Researcher: A lone tryptophan sits among the helical residues of this site on 4-carboxymuconolactone decarboxylase from Methanosarcinales.

The target sequence is: MKKFSDALTSFIEKYPEVWEAHEKTGNLIHTSGPLDKKTCHLIQLGMAASAQLHGAVRSHVTQAFEAGATPEEIYHTVLLTLNTVGFPKMIMTYSWVRELLERLENEEH

The starting binder, a 72-residue minibinder, is: SFEGDDSTELENARSDYKILENFIEAVERMIRELKASGGGEKAERMIRMLERWRAELREMRAETRERIEALQ

Predicted structure:
């Protein structure tokens, strides 16, 4: 089991079949349509930004980056939220994304 | 670091709080500068926009403070 919170790890141990179905659903959502993995995670980044879900923003940035998204594509996705969520939420998301991308880029060297 | 760690979430919430404080201060400075530079329709519209941003940033800071208190 990968690096999950103690609460999430406890949930998975208690309800493994529910977790397995949830993971399968997540994979099917990404593979049942024509959008590639990068595009799916960029869209989900925008949704997470709208909800101001810091953990989800980090997760989708990371997965978009691993799927080949450039920092410029990730920042553009954050910018696109401006007219939906307003400047305060957009700039907060930008701050989270900048910090995370700096760490991810450093870890590649 | 890894996601979902309570100590990491507390550190993130404290960082978010500081970021929000910095943005609020910057917005308050911009409002003061616009008011000091004299009026005009464009300046008044920008002040109203900045006041709305400040109000939302203050709400976000309050929510972040509640997160910090819940995690301590």
């Amino acid at each position: 089991m990968k690096k999950f919170s103690d609460a999430l790890t406890s949930f998975i141990e208690k309800y493994p079949e529910v977790w397995e179905a949830h993971e399968k659903t997540g994979n099917l959502i990404h593979t049942s349509g024509p959008l590639d993995k990068k595009t799916c995670h960029l869209i989900q980044l925008g949704m997470a930004a709208s909800a101001q879900l810091h953990g989800a923003v980090r997760s989708h940035v990371t997965q978009a980056f691993e799927a080949g998204a450039t920092p410029e594509e990730i920042y553009h996705t954050v910018l696109l939220t401006l007219n939906t969520v307003g400047f305060p939420k957009m700039i907060m998301t930008y701050s989270w994304v900048r910090e995370l991308l700096e760490r991810l880029e450093n870890e590649e060297h | 670091s890894f996601e979902g760690d309570d100590s990491t979430e507390l550190e993130n919430a404290r960082s978010d709080y500081k970021i929000l404080e910095n943005f609020i201060e910057a917005v308050e400075r911009m409002i003061r500068e616009l008011k000091a530079s004299g009026g005009g329709e464009k300046a008044e519209r920008m002040i109203r926009m900045l006041e709305r941003w400040r109000a939302e940033l203050r709400e976000m800071r309050a929510e972040t403070r509640e997160r910090i208190e819940a995690l301590q």

How do they meet?

Modeller: The binder's first helix lies against target His54, Ile91, Met92, Ser95 and that tryptophan, Trp96. Its second covers Phe87, Pro88 and Lys89. All structures here are computed, and every binding outcome is judged from those models rather than measured.

Researcher: Does p.Glu3Phe/p.Gly4Pro/p.Met60Ile undermine what the starting binder does well?

Modeller: Yes, predicted binding weakens. Binder Met60 lies across target Pro88, Lys89 and Met92, which a shorter, branched isoleucine may struggle to span. The candidate has no reliable pose, though, and the two loop edits could also be responsible.

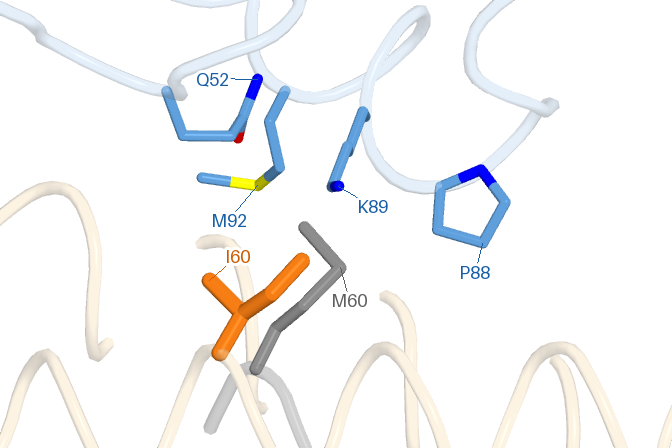
The p.Met60Ile edit near target Pro88, Lys89 and Met92, with the old side chain gray, the new one orange and target residues blue. Dashes in these pictures mark polar contacts in a single prediction; the text follows the consensus of the predictions, so the two can differ.

Researcher: How does p.Asp16Thr/p.Trp53Phe affect recognition of the target?

Modeller: Predicted recognition suffers greatly. Binder Asp16 hydrogen-bonds to target His54 and Trp96, while Trp53 covers Phe87 and Pro88. Both helices are altered at contact points, and with no trustworthy pose I cannot divide the blame.

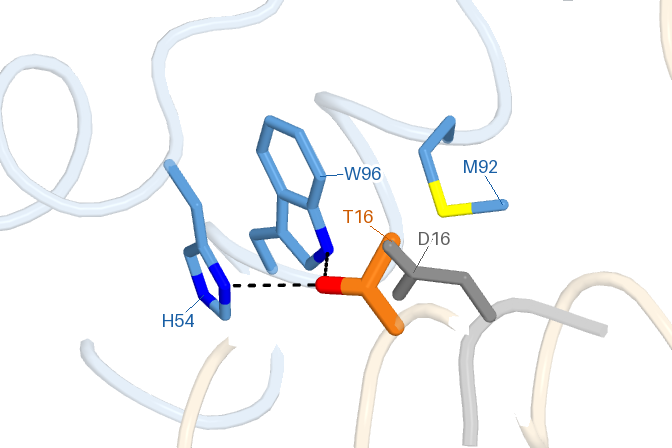
The p.Asp16Thr edit near target His54, Met92 and Trp96.

Researcher: Can p.Glu3Phe/p.Ser7Pro out-bind the parent sequence?

Modeller: Yes, in the prediction it can, and it becomes the parent sequence. In the binder's opening loop, Glu3 only grazes the target and Ser7 has no lasting contact. The pose shifts, placing Phe3 against target Thr62 and Leu104, and Pro7 against Arg58. The added nonpolar contact probably helps.

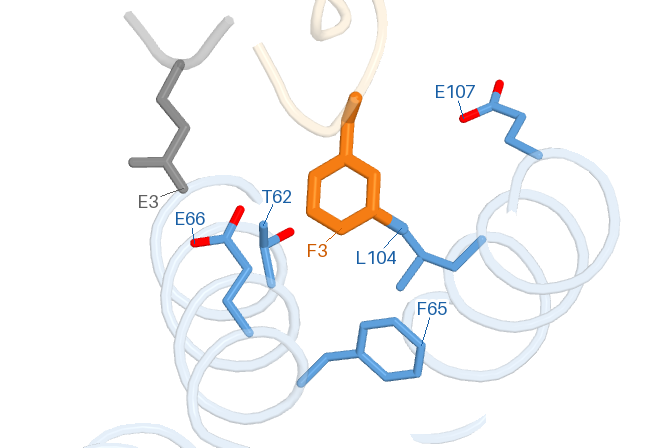
The p.Glu3Phe edit near target Thr62 and Leu104, with the old binder overlaid on the new pose.

Researcher: If p.Asn12Asp were made, would binding suffer?

Modeller: No, predicted binding improves, and the edit is kept. Like asparagine, Asp12 on the first helix rests against target His54, but it adds a salt bridge to Arg58. Binder Asp6 also settles against that arginine. With side-chain size nearly unchanged, charge is the likely reason.

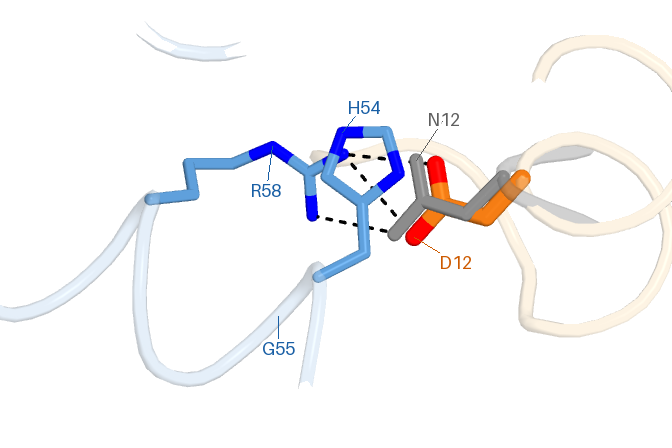
The p.Asn12Asp edit near target His54 and Arg58.

Researcher: Evaluate p.Pro7Ser/p.Asp16Tyr/p.Leu20Asn: better, worse or equivalent?

Modeller: A worse binder, by prediction. Ser7 gives up the contact with target Arg58. Tyr16 trades hydrogen bonds to His54 and Trp96 for one to Gln52, and Asn20 puts a polar group against hydrophobic Met92. The pose shifts, and any of these could contribute.

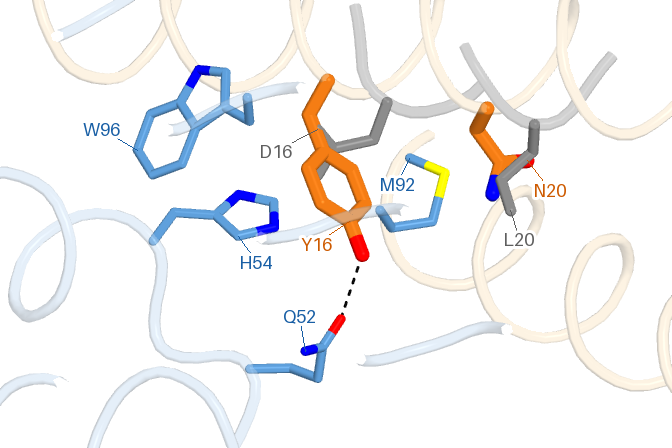
The p.Asp16Tyr/p.Leu20Asn edits near target Gln52, His54, Met92 and Trp96.

Researcher: Is the p.Gly4Ser/p.Asp16Ser/p.Leu57Phe version a better binder than the parent sequence?

Modeller: Yes, it is predicted to be better, and all three edits carry forward. Unlike glycine, Ser4 hydrogen-bonds to the backbone of target Lys3. Binder Ser1 and Phe2 now bond to target Ser5, and Phe2 touches Leu8, so the loop runs along the target's N-terminus, with Phe3 against Lys2 and Phe4. Ser16 retains only the bond to Trp96, while the larger Phe57 reaches Ile91 as well as Pro88. No single edit can claim the gain.

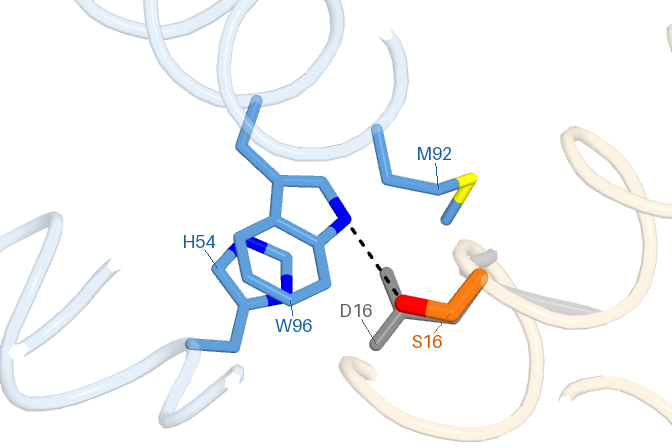
The p.Asp16Ser edit near target His54, Met92 and Trp96.

Researcher: Does p.Glu9Gln/p.Ile19Phe undermine what the parent sequence does well?

Modeller: Yes, severely, in the models. Binder position 9 stays clear of the target either way. Phe19 adds Ile91 to isoleucine's contacts with Met92 and Ser95, but the loop loses its bonds to target Ser5. The ring may be too bulky there.

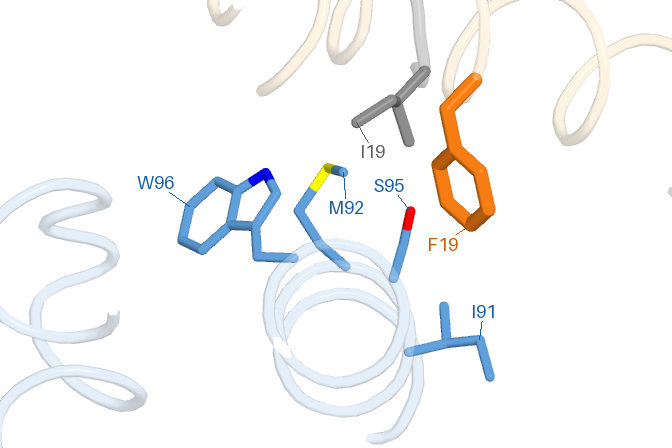
The p.Ile19Phe edit near target Ile91, Met92 and Ser95.

Researcher: What does p.Phe2Asp/p.Asp6Pro/p.Trp53Asp do to recognition?

Modeller: Modelled recognition falls sharply. Asp2 abandons target Ser5 and Leu8, while position 6 remains peripheral. Asp53 still touches Phe87 and Pro88, but a small charged group is probably a poor substitute for tryptophan on that nonpolar patch.

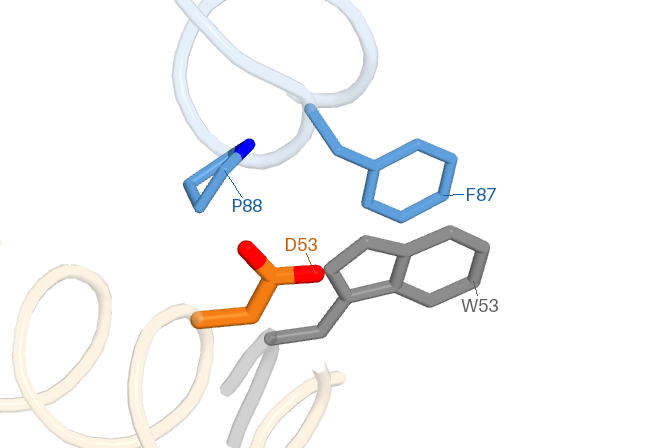
The p.Trp53Asp edit near target Phe87 and Pro88.

Researcher: Can p.Phe23Tyr out-bind the parent sequence?

Modeller: No, the prediction is a tie, and Phe23 stays. Either ring sits on target Ile91 and Met92. Tyrosine adds a hydrogen bond to Ser95, which may only repay the cost of taking its hydroxyl out of water.

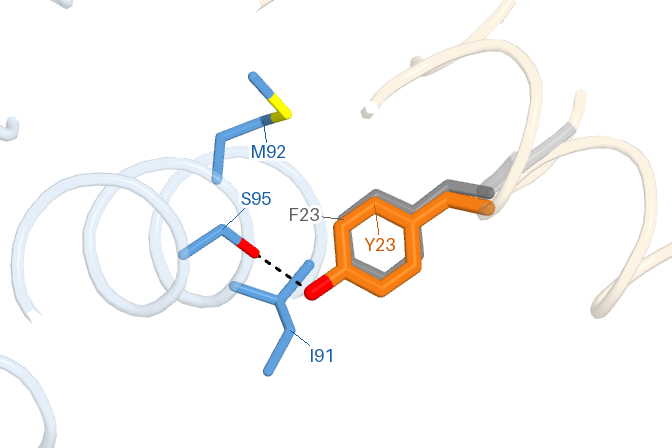
The p.Phe23Tyr edit near target Ile91, Met92 and Ser95.

Researcher: Would binding suffer with p.Asp6Pro alone?

Modeller: Yes, it is expected to. Neither residue does more than brush the target, but the pose shifts, and binder Phe2 leaves Ser5 and Leu8 for Glu66 and Leu104. Proline's restricted backbone may disfavor the parent's loop shape.

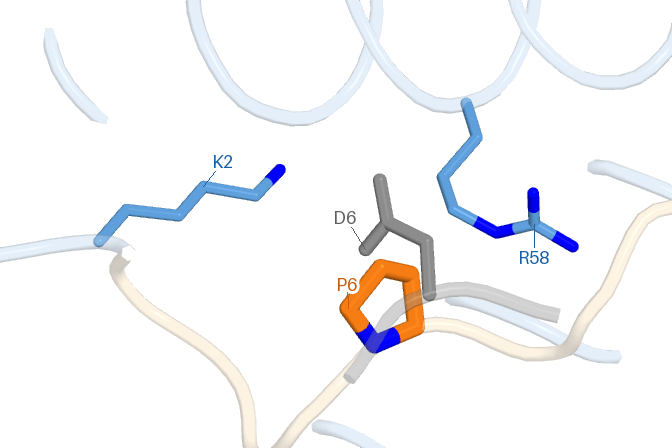
The p.Asp6Pro edit near target Lys2 and Arg58.

Researcher: Is p.Ile19Phe/p.Trp53Asp better, worse or equivalent?

Modeller: Much worse, as modelled. Phe19 again reaches target Ile91, while Asp53 keeps Pro88 but loses Phe87. Binder Phe23 and Phe57 pick up Phe87, apparently without compensating, and the loop's backbone bonds to target Lys3 and Ser5 disappear.

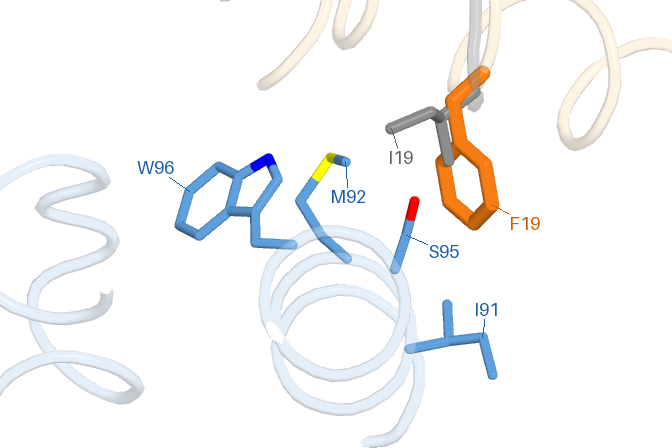
The p.Ile19Phe edit near target Ile91, Met92 and Ser95.

Researcher: Does p.Phe2Asp/p.Trp53Asp make a better binder than the parent sequence?

Modeller: No, a poorer one is predicted. Two aromatic contacts go: position 2 leaves target Leu8, and position 53 leaves Phe87. In the shifted pose binder Asp6 forms a salt bridge with Arg103, which seems insufficient to replace them.

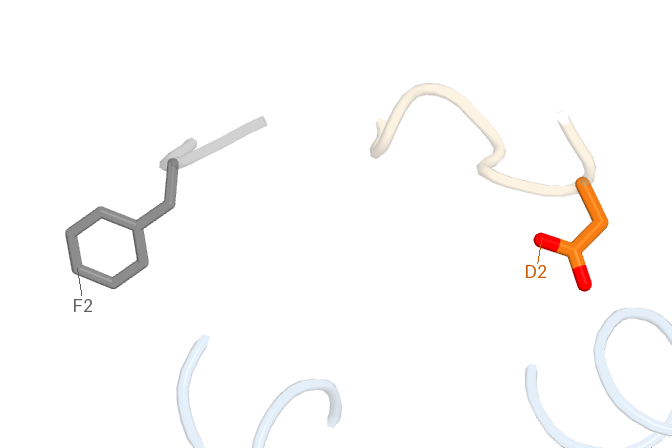
The p.Phe2Asp edit, with the old binder overlaid on the new pose and no target residue close enough to draw.

Researcher: Does p.Asp5Glu/p.Asp6Ser/p.Glu56Asp undermine the parent sequence?

Modeller: Yes, the predicted loss is large. The two loop aspartates only skim target Lys2 and Arg58, their replacements make no stable contact, and Asp56 still meets Pro88. Yet the pose moves and the loop releases Ser5 and Leu8. These small local changes do not clearly explain it.

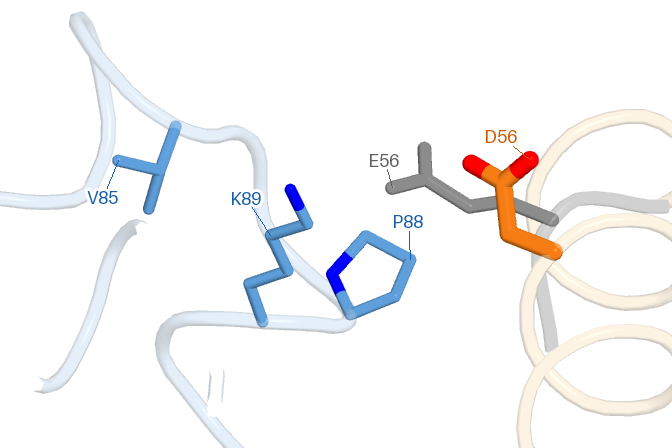
The p.Glu56Asp edit near target Val85, Pro88 and Lys89.

Researcher: How does p.Ile19Phe by itself affect recognition?

Modeller: Predicted recognition suffers badly, so this edit needs no partner to do harm. The ring adds target Ile91, and neighboring binder residues gain contacts, but the loop loses bonds to Lys3 and Ser5. I infer that extra bulk changes how the helix sits, at the loop's expense.

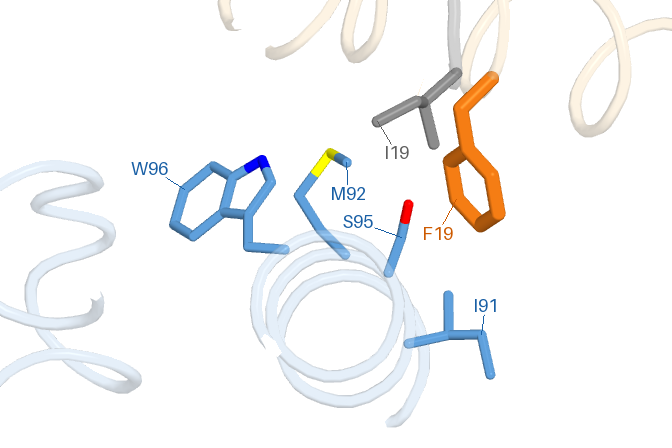
The p.Ile19Phe edit near target Ile91, Met92, Ser95 and Trp96.

Researcher: Can p.Phe3Tyr/p.Trp53Lys out-bind the parent sequence?

Modeller: No, it falls far short in the prediction. Tyr3 preserves the contacts with target Lys2 and Phe4, whereas Lys53 loses Pro88 and hardly reaches Phe87. That makes losing the broad tryptophan ring the likelier cause.

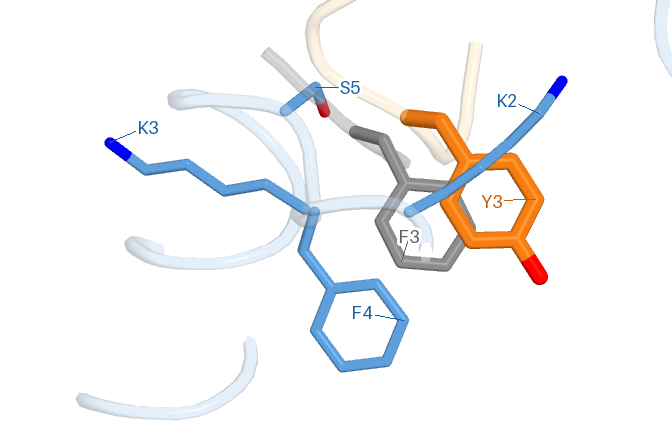
The p.Phe3Tyr edit near target Lys2 and Phe4.

Researcher: If p.Ser4Gly/p.Leu20Val/p.Met60Glu were made, would binding suffer?

Modeller: Yes, heavily, according to the models. Gly4 loses the bonds to target Lys3, and the loop also leaves Ser5 and Leu8. Val20 still touches Met92, but Glu60 withdraws from Pro88, Lys89 and Met92, where methionine's flexible nonpolar chain presumably fits better.

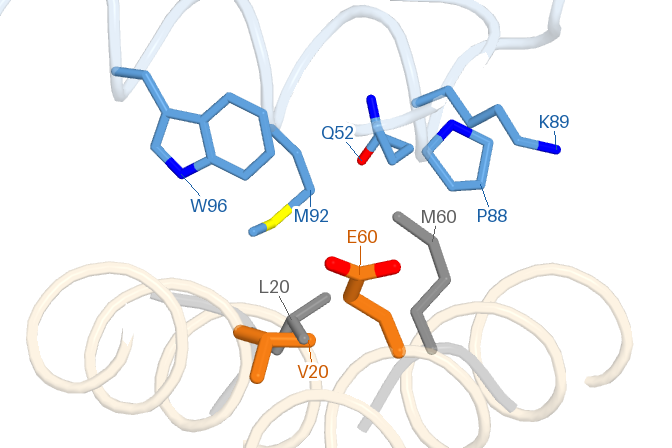
The p.Leu20Val/p.Met60Glu edits near target Pro88, Lys89 and Met92.

Researcher: Evaluate p.Asp12Asn/p.Leu20Ile against the parent sequence.

Modeller: It is a worse binder by computation. Ile20 keeps leucine's contact with target Met92. Asn12 stays on His54 but gives up the Arg58 salt bridge, consistent with the earlier gain from aspartate. The loop also slips off Ser5 and Leu8.

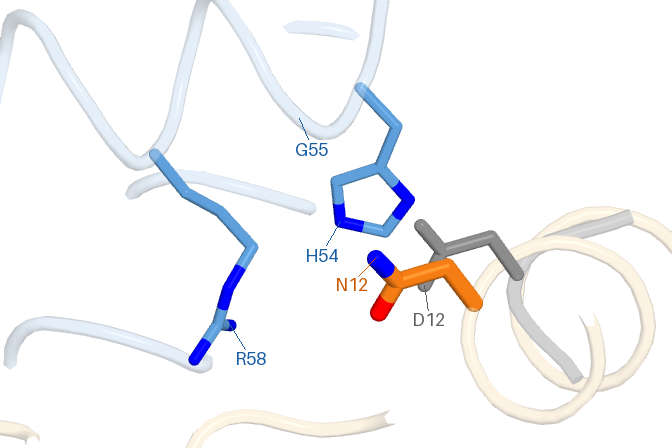
The p.Asp12Asn edit near target His54 and Arg58.

Researcher: Is the p.Met49Gln version a better binder?

Modeller: No, they are predicted to be on par, and Met49 stays. Neither side chain at this second-helix position engages the target, which probably explains the tolerance.

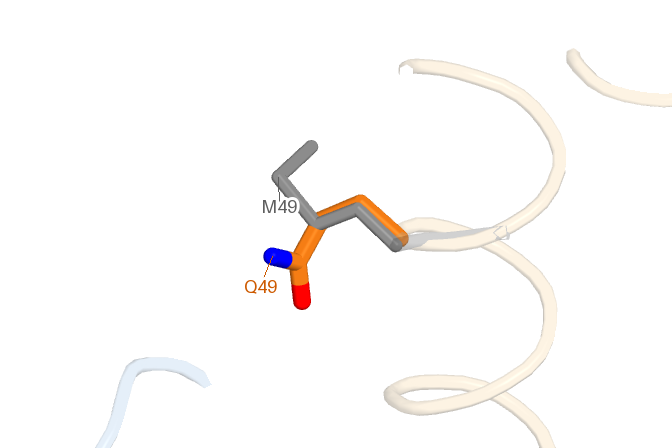
The p.Met49Gln edit, with no target residue close enough to draw.

Researcher: Does p.Phe3Glu/p.Glu56Gln undermine what the parent sequence does well?

Modeller: Yes, predicted binding drops. Gln56 still rests on target Pro88, but Glu3 loses Phe4 and scarcely meets Lys2, and the loop's backbone bonds to Lys3 and Ser5 go. The phenylalanine may help hold that loop in place.

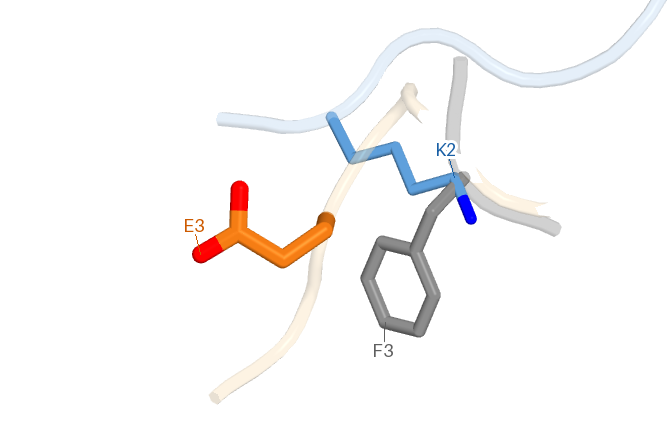
The p.Phe3Glu edit near target Lys2, with the old binder overlaid on the new pose.

Researcher: Which design is best overall?

Modeller: The one carrying p.Glu3Phe/p.Gly4Ser/p.Ser7Pro/p.Asn12Asp/p.Asp16Ser/p.Leu57Phe. It has a confidently modelled interface and is predicted to bind far better than the start.

Its sequence is: SFFSDDPTELEDARSSYKILENFIEAVERMIRELKASGGGEKAERMIRMLERWRAEFREMRAETRERIEALQ

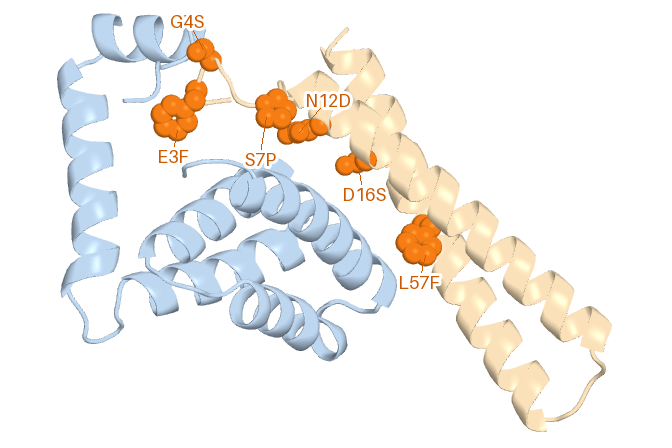
The final complex, with the target pale blue, the binder pale orange and side chains that differ from the start as orange spheres.

Researcher: What does this target want from a binder?

Modeller: The predictions favor nonpolar cover over target Phe87, Pro88, Ile91 and Met92, supplied by binder Ile19, Leu20, Phe23, Trp53, Phe57 and Met60. Position 23 accepts phenylalanine or tyrosine. Beside that patch, they favor aspartate at position 12 facing Arg58, and the best design has a small hydrogen-bonding serine at 16 facing Trp96. They also favor a loop that pairs with the target's N-terminal backbone, with aromatic rings at binder positions 2 and 3, serine at 4, and proline at 7 against Arg58.

The clearest things to avoid are phenylalanine at 19 and proline at 6, each unfavorable alone. Charged residues at 2, 3, 53 and 60 also fare poorly, though only in combination with other edits. An added contact is not enough in these models: many weaker candidates gain one while losing the loop's hold on the target.